# An antibody interface on an archaeal VapC toxin

The starting design is an antibody Fv, with heavy and light variable domains, set against a type II toxin-antitoxin VapC family toxin from a Nitrososphaerota archaeon. All structures and outcomes here are model predictions, untested by experiment.

Target: MADSGRDQEHLGIDTNVLVAYLDNEHPLHPETSSLSRKSAAFCPTVIHEAYHTLVFKMKWDKQEASEVLTEVIADENNAFVNQTVRTTKVGLNMSVGHGLGGRDSLILATYLSAGLKNFLTYDKALLSLRVASYGKNSLRIRHP

Starting design: VH: EVQLVESGGGLVQPGKSLKLSCEASGFKFRRRNMHWVRQAPGRGLESVAYIFGNGLTQKYADAVKGRFTVSRDNAKNLLFLQMNILKSEDTAMYYCARLSSKDDYWGQGTMVTVSS VL: DIQMTQSPSSLPASLGDRVTINCQASQDIINLLNWYQQKPGKAPKLLIYYATNLQDGVPSRFSGSGSGRDSSFTISSLESEDIGSYYCQQSLKGPYTFGPGTKLEIK

This is the structural model for those sequences.
């Protein structure tokens, strides 16, 4: 497959959106149900935070959370975006520049560096940014 | 105590349809991914279908894609397998299963026989 | 679908023997591999999960090893109750495919 438009069409997903999608008892679950028909992107920070939230805050069994998150990563319609030294440095710079927490900045930097165009979140601070940029890359920050 | 009870098996002619049901109890069914696994007489185990706890993601074995549909009703704790365009090679004991490493559970199965 | 293979397909053995069954996956499955025992007329029973972890209530004579594409299952000293079929199963990606099985027969 050539450098396809599917990489450019992947929606970068924040932890709070992923958790709402996975847990059908979550109050925001109905807003996320259409994600089953879309290509999504995830990074290590989002996956590990989702595990923590499902298990330690929402009291899912550890096995059940691990299996669901493993399936999300293994789905061929989704992309897993790695984090590198370079993206970490970009994230630190963005944290200082935008007054963001390190976690938010790392996620943004990761998705920006991967060339994603859209990022879905419920985080009000991130939504207020509306757009994040790095070099020629631009990431629109949206509500699901 | 966990229970999985399959029903709906029987004798059916090739090309016809059959719907299997599985009633679950004793655990939070809506949080658990569920599986259908079959075993032809004298043969090994074969995964058929898989559905997420949220009901939004389904996966199928290649042999049944386009003919079988897995679904669930989380309010009633029911898992379903709609089997269309049945073939003689679909003859098997069909198990409803919760296949979680460490925490698996299998029903007793329901027999489906596809024969003219 | 991830293809799973097992060897041998049939394994006659004597009481007290050390028995080993091998399993290969068509791709890297990390340690997401289970071993099941099935007695005639019964539903399968989980013995080993995550390639090496012994399920509660399973005798210590059972063990598993391996990772990536290659795994094995061992009974250190065969007992008469161990007759049955043994299946490996990957749990990386649904559908969770099984190996073709190994029939363990005691002379």
């Amino acid at each position: 497959m050539a450098d396809s438009g599917r990489d450019q069409e992947h929606l970068g997903i924040d932890t709070n959106v992923l958790v709402a999608y996975l847990d059908n008892e979550h109050p925001l679950h109905p807003e996320t149900s259409s994600l089953s028909r879309k290509s999504a992107a995830f990074c290590p920070t989002v996956i590990h935070e989702a595990y923590h939230t499902l298990v330690f805050k929402m009291k899912w069994d550890k096995q059940e959370a691990s299996e669901v998150l493993t399936e999300v990563i293994a789905d061929e319609n989704n992309a897993f975006v790695n984090q590198t030294v370079r993206t970490t440095k970009v994230g630190l710079n963005m944290s200082v520049g935008h007054g963001l927490g390190g976690r938010d900045s790392l996620i943004l930097a990761t998705y920006l560096s991967a060339g994603l165009k859209n990022f879905l979140t419920y985080d009000k601070a991130l939504l207020s940014l509306r757009v994040a940029s790095y070099g020629k890359n631009s990431l629109r920050i949206r509500h699901p | 105590e966990v229970q999985l009870v399959e029903s709906g098996g029987g004798l059916v002619q090739p090309g016809k349809s059959l719907k299997l049901s599985c009633e679950a109890s004793g655990f939070k069914f809506r949080r658990r991914n569920m599986h259908w696994v079959r075993q032809a007489p004298g043969r090994g185990l074969e995964s058929v279908a898989y559905i997420f706890g949220n009901g939004l993601t389904q996966k199928y074995a290649d042999a049944v894609k386009g003919r079988f549909t897995v679904s669930r009703d989380n309010a009633k704790n029911l898992l379903f397998l709609q089997m269309n365009i049945l073939k003689s090679e679909d003859t098997a004991m069909y198990y409803c299963a919760r296949l979680s490493s460490k925490d698996d559970y299998w029903g007793q199965g329901t027999m489906v026989t596809v024969s003219s | 679908d991830i293809q799973m293979t097992q060897s041998p397909s049939s394994l006659p053995a004597s009481l007290g023997d050390r028995v080993t069954i091998n399993c290969q996956a068509s791709q890297d499955i990390i340690n997401l591999l289970n071993w099941y025992q099935q007695k005639p007329g019964k539903a399968p029973k989980l013995l080993i999960y995550y390639a090496t972890n012994l399920q509660d209530g399973v005798p210590s004579r059972f063990s598993g090893s391996g990772s990536g594409r290659d795994s094995s299952f061992t009974i250190s000293s065969l007992e008469s109750e161990d007759i049955g079929s043994y299946y490996c199963q990957q749990s990386l990606k649904g559908p969770y495919t099984f190996g073709p099985g190994t029939k363990l027969e005691i002379k």

Numbering runs sequentially along each chain, not by an antibody scheme. Binder residues are marked heavy or light.

The heavy chain makes most of the contacts. Heavy Arg30 and Arg31 form salt bridges with target Glu25, heavy Arg32 with target Glu64, and heavy Lys59 with target Asp75. Heavy CDR-H2 lies across target Tyr21, Ser33 and Glu71, while CDR-H3 hydrogen-bonds to target Glu67. Light CDR-L3 meets the target around Glu71 and Ala74.

## Heavy CDR-H1 and CDR-H2

Trial 1 combines heavy N54P, heavy L56W and light L32P, and the variant is dropped as a far worse predicted binder. Heavy Asn54 hydrogen-bonds to the backbone of target Tyr21, heavy Leu56 rests on target Tyr21 and Ser33, and light Leu32 grazes target Thr70. The variant has no reliable placement. Proline cannot donate a hydrogen bond and tryptophan needs more room, but no swap can be singled out.

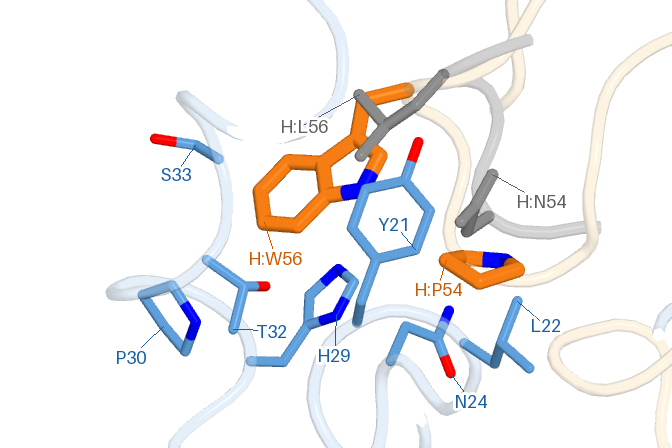
Heavy L56W and N54P near target Tyr21, Leu22 and Ser33, with old side chains gray, new ones orange and target residues blue. Here and below, any dashes link polar atoms that lie close in one sampled model; only those that persist from model to model count as bonds in the text.

Trial 2 makes heavy R31T, R32G and Y50T, and predicted affinity improves over the running best. Heavy Thr31 gives up arginine's links to target Glu25 and Met58, stays against Trp60 and hydrogen-bonds to Glu64. Heavy Gly32 and Thr50 only brush target Glu64 and Glu71, respectively.

Meanwhile, heavy Lys28 reaches the backbone of target Lys59, heavy Arg30 pairs with target Asp23, and heavy Phe52 meets target Val68. Smaller side chains may let the loops settle better, even at the cost of two salt bridges. All three swaps carry forward.

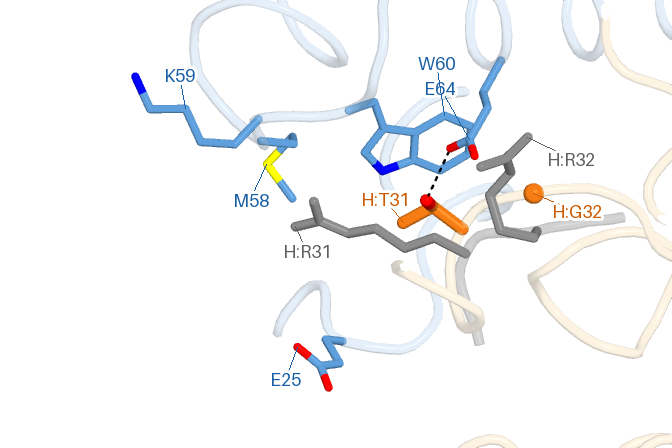
Heavy R31T and R32G near target Glu25, Trp60 and Glu64.

Trial 3, heavy T50Y, yields a looser predicted binder. The restored ring presses on target Glu71, and light Tyr50 meets target Gln63. However, heavy Lys28, Arg30 and Thr31 lose hydrogen bonds to target Lys59, Asn24 and Glu64, respectively. This lone reversal supports threonine here, perhaps because the ring shifts CDR-H1 away from its partners.

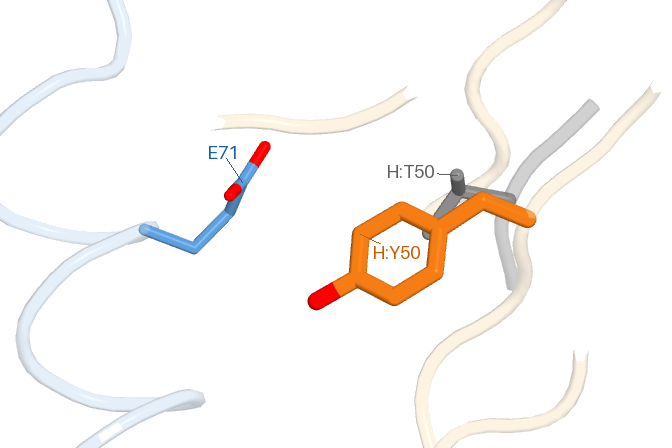
Heavy T50Y beside target Glu71.

## Around target Glu67 and Glu71

Trial 4 pairs heavy S100Y with light G94K, giving a far weaker modelled binder than the running best. Heavy Ser100 hydrogen-bonds to target Glu67, and the backbone of light Gly94 to target Glu71. After the swaps, the binder cannot be placed with confidence. Either larger side chain might crowd this helix, however attractive lysine looks beside an acid.

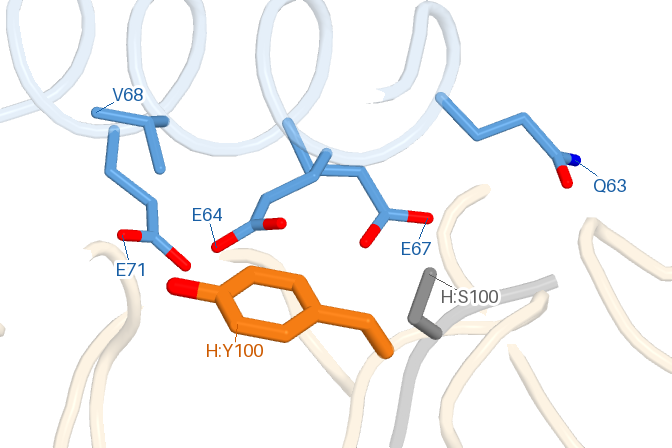
Heavy S100Y near target Gln63, Glu64 and Glu67.

Trial 5 makes heavy T50Y, heavy S100G and light I30V, and the binder is expected to stick less tightly. Heavy Tyr50 again leans on target Glu71, while heavy Gly100 lacks the hydroxyl that bonded to target Glu67. Light position 30 has no lasting contact either way. Heavy Lys28, Asn54 and Lys102 also lose contacts. Since T50Y alone is unfavorable, the cost of the other swaps is unclear.

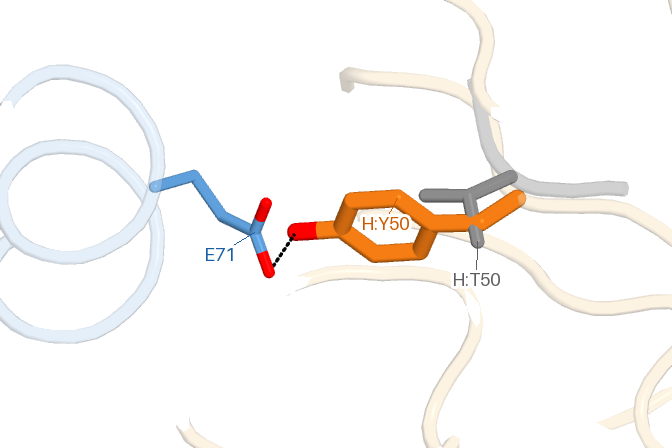
Heavy T50Y next to target Glu71.

Trial 6 brings heavy T50N, N54E and D103Y, and the modelled interface is far worse than that of the running best. Beforehand, heavy Thr50 skims target Glu71, heavy Asn54 engages target Tyr21 and Leu22, and heavy Asp103 sits near like-charged target Glu64. No dependable arrangement emerges afterward. Glutamate's charge and lack of a hydrogen-bond donor might outweigh any relief from removing the aspartate.

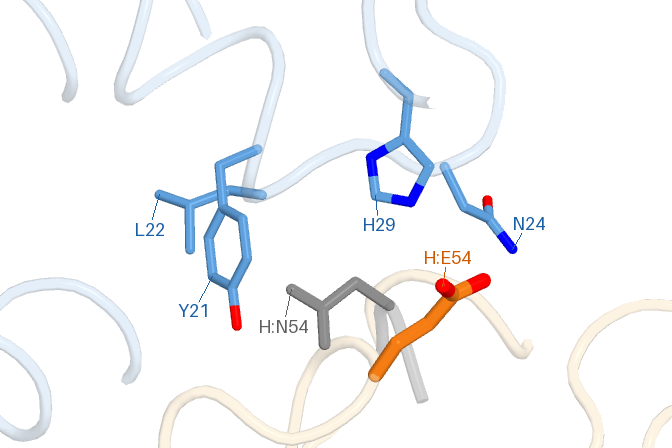
Heavy N54E near target Tyr21, Leu22 and Asn24.

Trial 7, heavy N33S, brings no clear predicted gain or loss. Asparagine's hydrogen bond to target Glu71 gives way to glancing contact with Val68 and Glu71. That bond appears dispensable, possibly because other residues also hold Glu71. Heavy Asn33 stays.

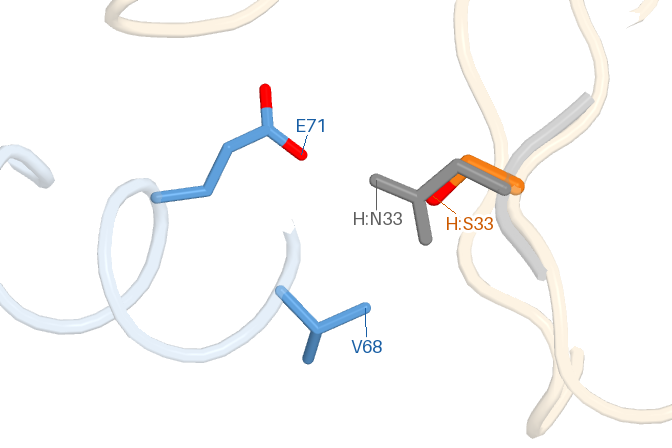
Heavy N33S near target Val68 and Glu71.

## Target residues Lys59 to Glu64

Trial 8 tests heavy T31W, and predicted affinity falls sharply. Tryptophan lies against target Lys59 and Trp60 but loses threonine's hydrogen bond to Glu64. Heavy Lys28 and Arg30 lose hydrogen bonds too, and heavy Phe52 leaves target Leu22. The large ring seems to disturb more than it adds.

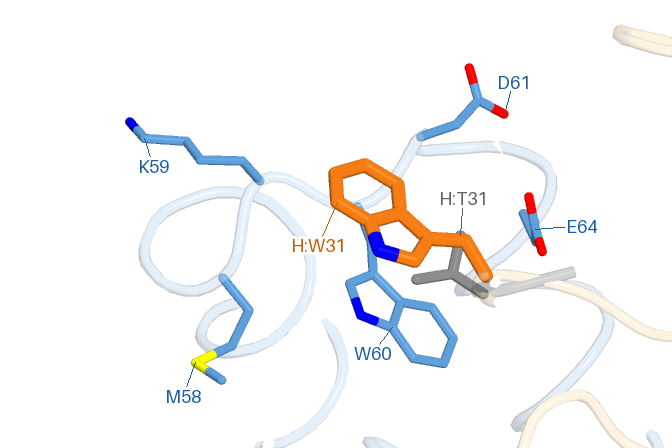
Heavy T31W near target Lys59, Trp60 and Glu64.

Trial 9, heavy S101D with light Y96G, yields a much looser predicted binder. Heavy Ser101 hydrogen-bonds to target Gln63, and light Tyr96 both bonds to and rests on target Glu71. The variant's position is uncertain. Aspartate could be repelled by target Asp61 and Glu67, while glycine removes a whole contacting side chain, so either could be responsible.

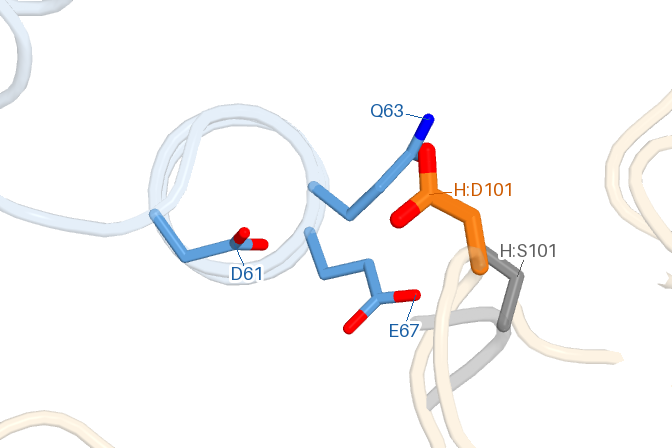
Heavy S101D near target Asp61, Gln63 and Glu67, with the variant laid onto the earlier design's pose.

Trial 10 joins heavy K28D and T31V, making a far weaker modelled binder than the running best, with no trustworthy placement. Heavy Lys28 donates a hydrogen bond to the backbone of target Lys59, and heavy Thr31 one to target Glu64. Neither replacement can do so. Valine is about threonine's size, so the hydroxyl may matter, but the accompanying charge reversal prevents a clean test.

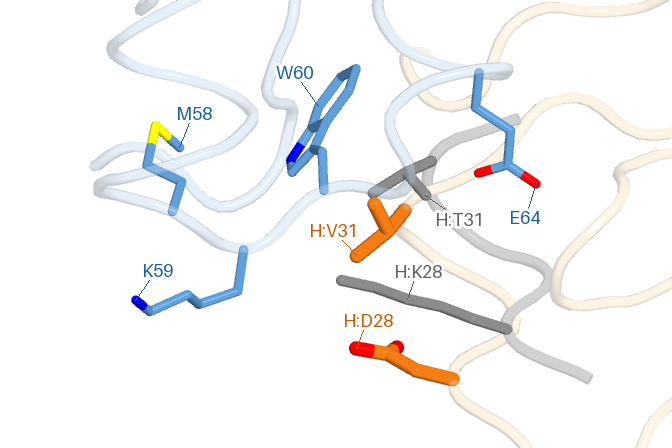
Heavy T31V and K28D near target Lys59, Trp60 and Glu64.

## Target Glu71 and the Leu22 to Glu25 stretch

Trial 11, light Y96H, is predicted to make the binder stick more tightly. Histidine keeps the hydrogen bond to target Glu71 without tyrosine's close packing. A smaller polar ring may suit the carboxylate better, though the contacts alone do not explain the gain. The swap carries forward.

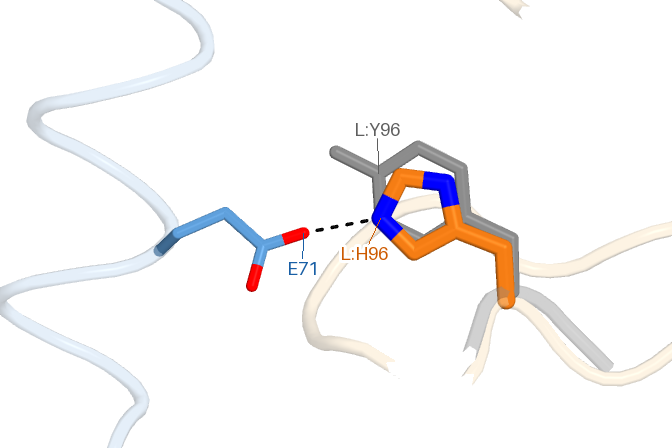
Light Y96H beside target Glu71.

Trial 12 makes heavy R30Q and light Y50N, and the predicted interface is worse than that of the running best. Heavy Arg30 forms salt bridges with target Asp23 and Glu25 and a hydrogen bond to Asn24, whereas glutamine only hydrogen-bonds to Glu25. Light position 50 loses its faint contact with target Glu67, and the heavy Gly53 backbone gains a bond to target Asn24. The missing positive charge is a plausible cause, though it is not tested alone.

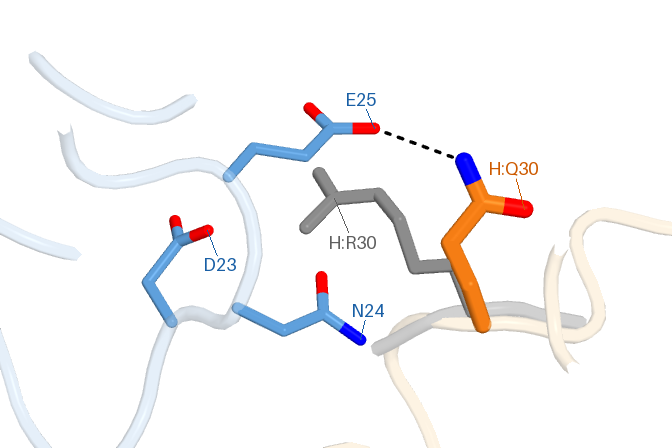
Heavy R30Q near target Asp23, Asn24 and Glu25.

Trial 13, heavy F52P with S100N, is dropped as a far worse predicted binder. Heavy Phe52 covers target Leu22, Val68, Glu71 and Val72, while proline keeps no consistent contact. Heavy Asn100 rests on target Gln63 and Glu64 instead of bonding to Glu67. Heavy Arg30 also loses target Asn24, and heavy Asn54 loses target Leu22. Uncovering the largely hydrophobic patch probably contributes.

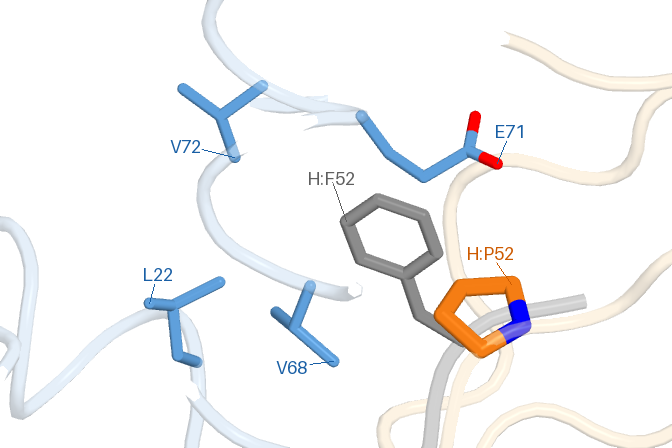
Heavy F52P near target Leu22, Val68, Glu71 and Val72.

Trial 14 makes heavy F52M and G53N, and predicted affinity improves over the running best. Methionine keeps contact with target Val68 and Glu71. Where glycine had no stable contact, heavy Asn53 hydrogen-bonds to the backbone of target Leu22 and lies against Val68.

Target Asn24 loses its bond to heavy Arg30 but gains bonds to the heavy Asn54 backbone and heavy framework Asn74. The heavy Ser101 backbone also bonds to target Glu67. Flexible methionine may leave room for asparagine, but the credit belongs to the pair, and both are kept.

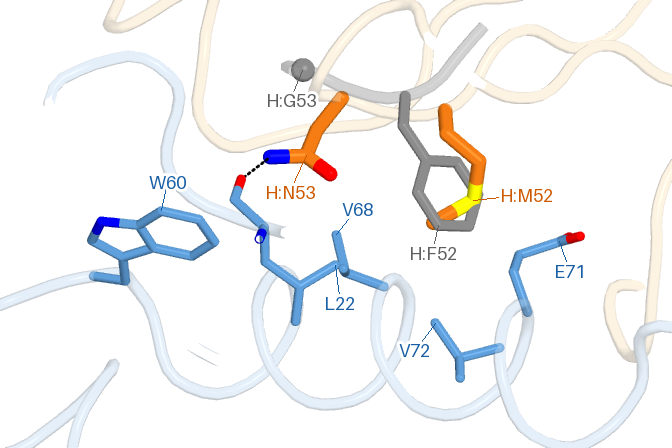
Heavy F52M and G53N near target Leu22, Val68 and Glu71.

## The whole interface

The best design overall carries heavy R31T, R32G, Y50T, F52M and G53N, plus light Y96H. It is predicted to bind far better than the start, with a confidently modelled interface.

Final design: VH: EVQLVESGGGLVQPGKSLKLSCEASGFKFRTGNMHWVRQAPGRGLESVATIMNNGLTQKYADAVKGRFTVSRDNAKNLLFLQMNILKSEDTAMYYCARLSSKDDYWGQGTMVTVSS VL: DIQMTQSPSSLPASLGDRVTINCQASQDIINLLNWYQQKPGKAPKLLIYYATNLQDGVPSRFSGSGSGRDSSFTISSLESEDIGSYYCQQSLKGPHTFGPGTKLEIK

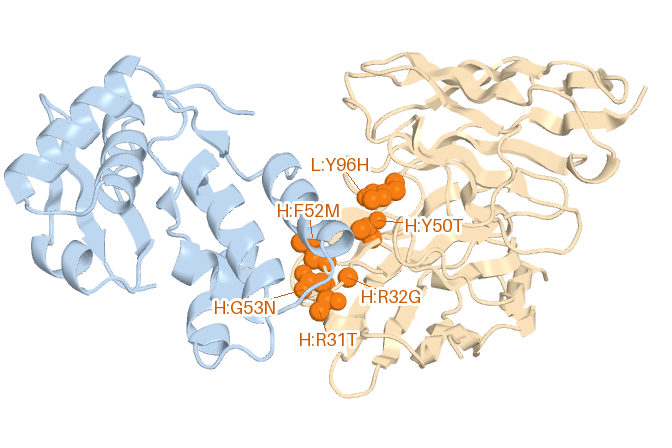
The final complex, with the target pale blue, the binder pale orange and side chains that differ from the start as orange spheres.

On this acidic surface, the predictions favor a few well-placed positive charges. Heavy Arg30 pairs with target Asp23 and Glu25, heavy Arg98 with target Glu64, and heavy Lys59 with target Asp75. Compact hydrogen-bond donors serve the helical glutamates: heavy Thr31 for target Glu64, heavy Ser100 for target Glu67 and light His96 for target Glu71.

They also favor a hydrophobic side chain at heavy 52 over target Val68, asparagines at heavy 53 and 54 for the backbone of target Leu22 and Tyr21, and small residues at heavy 32 and 50.

The clearest things to avoid are tryptophan at heavy 31 and tyrosine at heavy 50, each unfavorable on its own. Prolines in CDR-H2, added acids, and bulk at heavy 100 or light 94 are also disfavored, though that evidence comes only from combined swaps.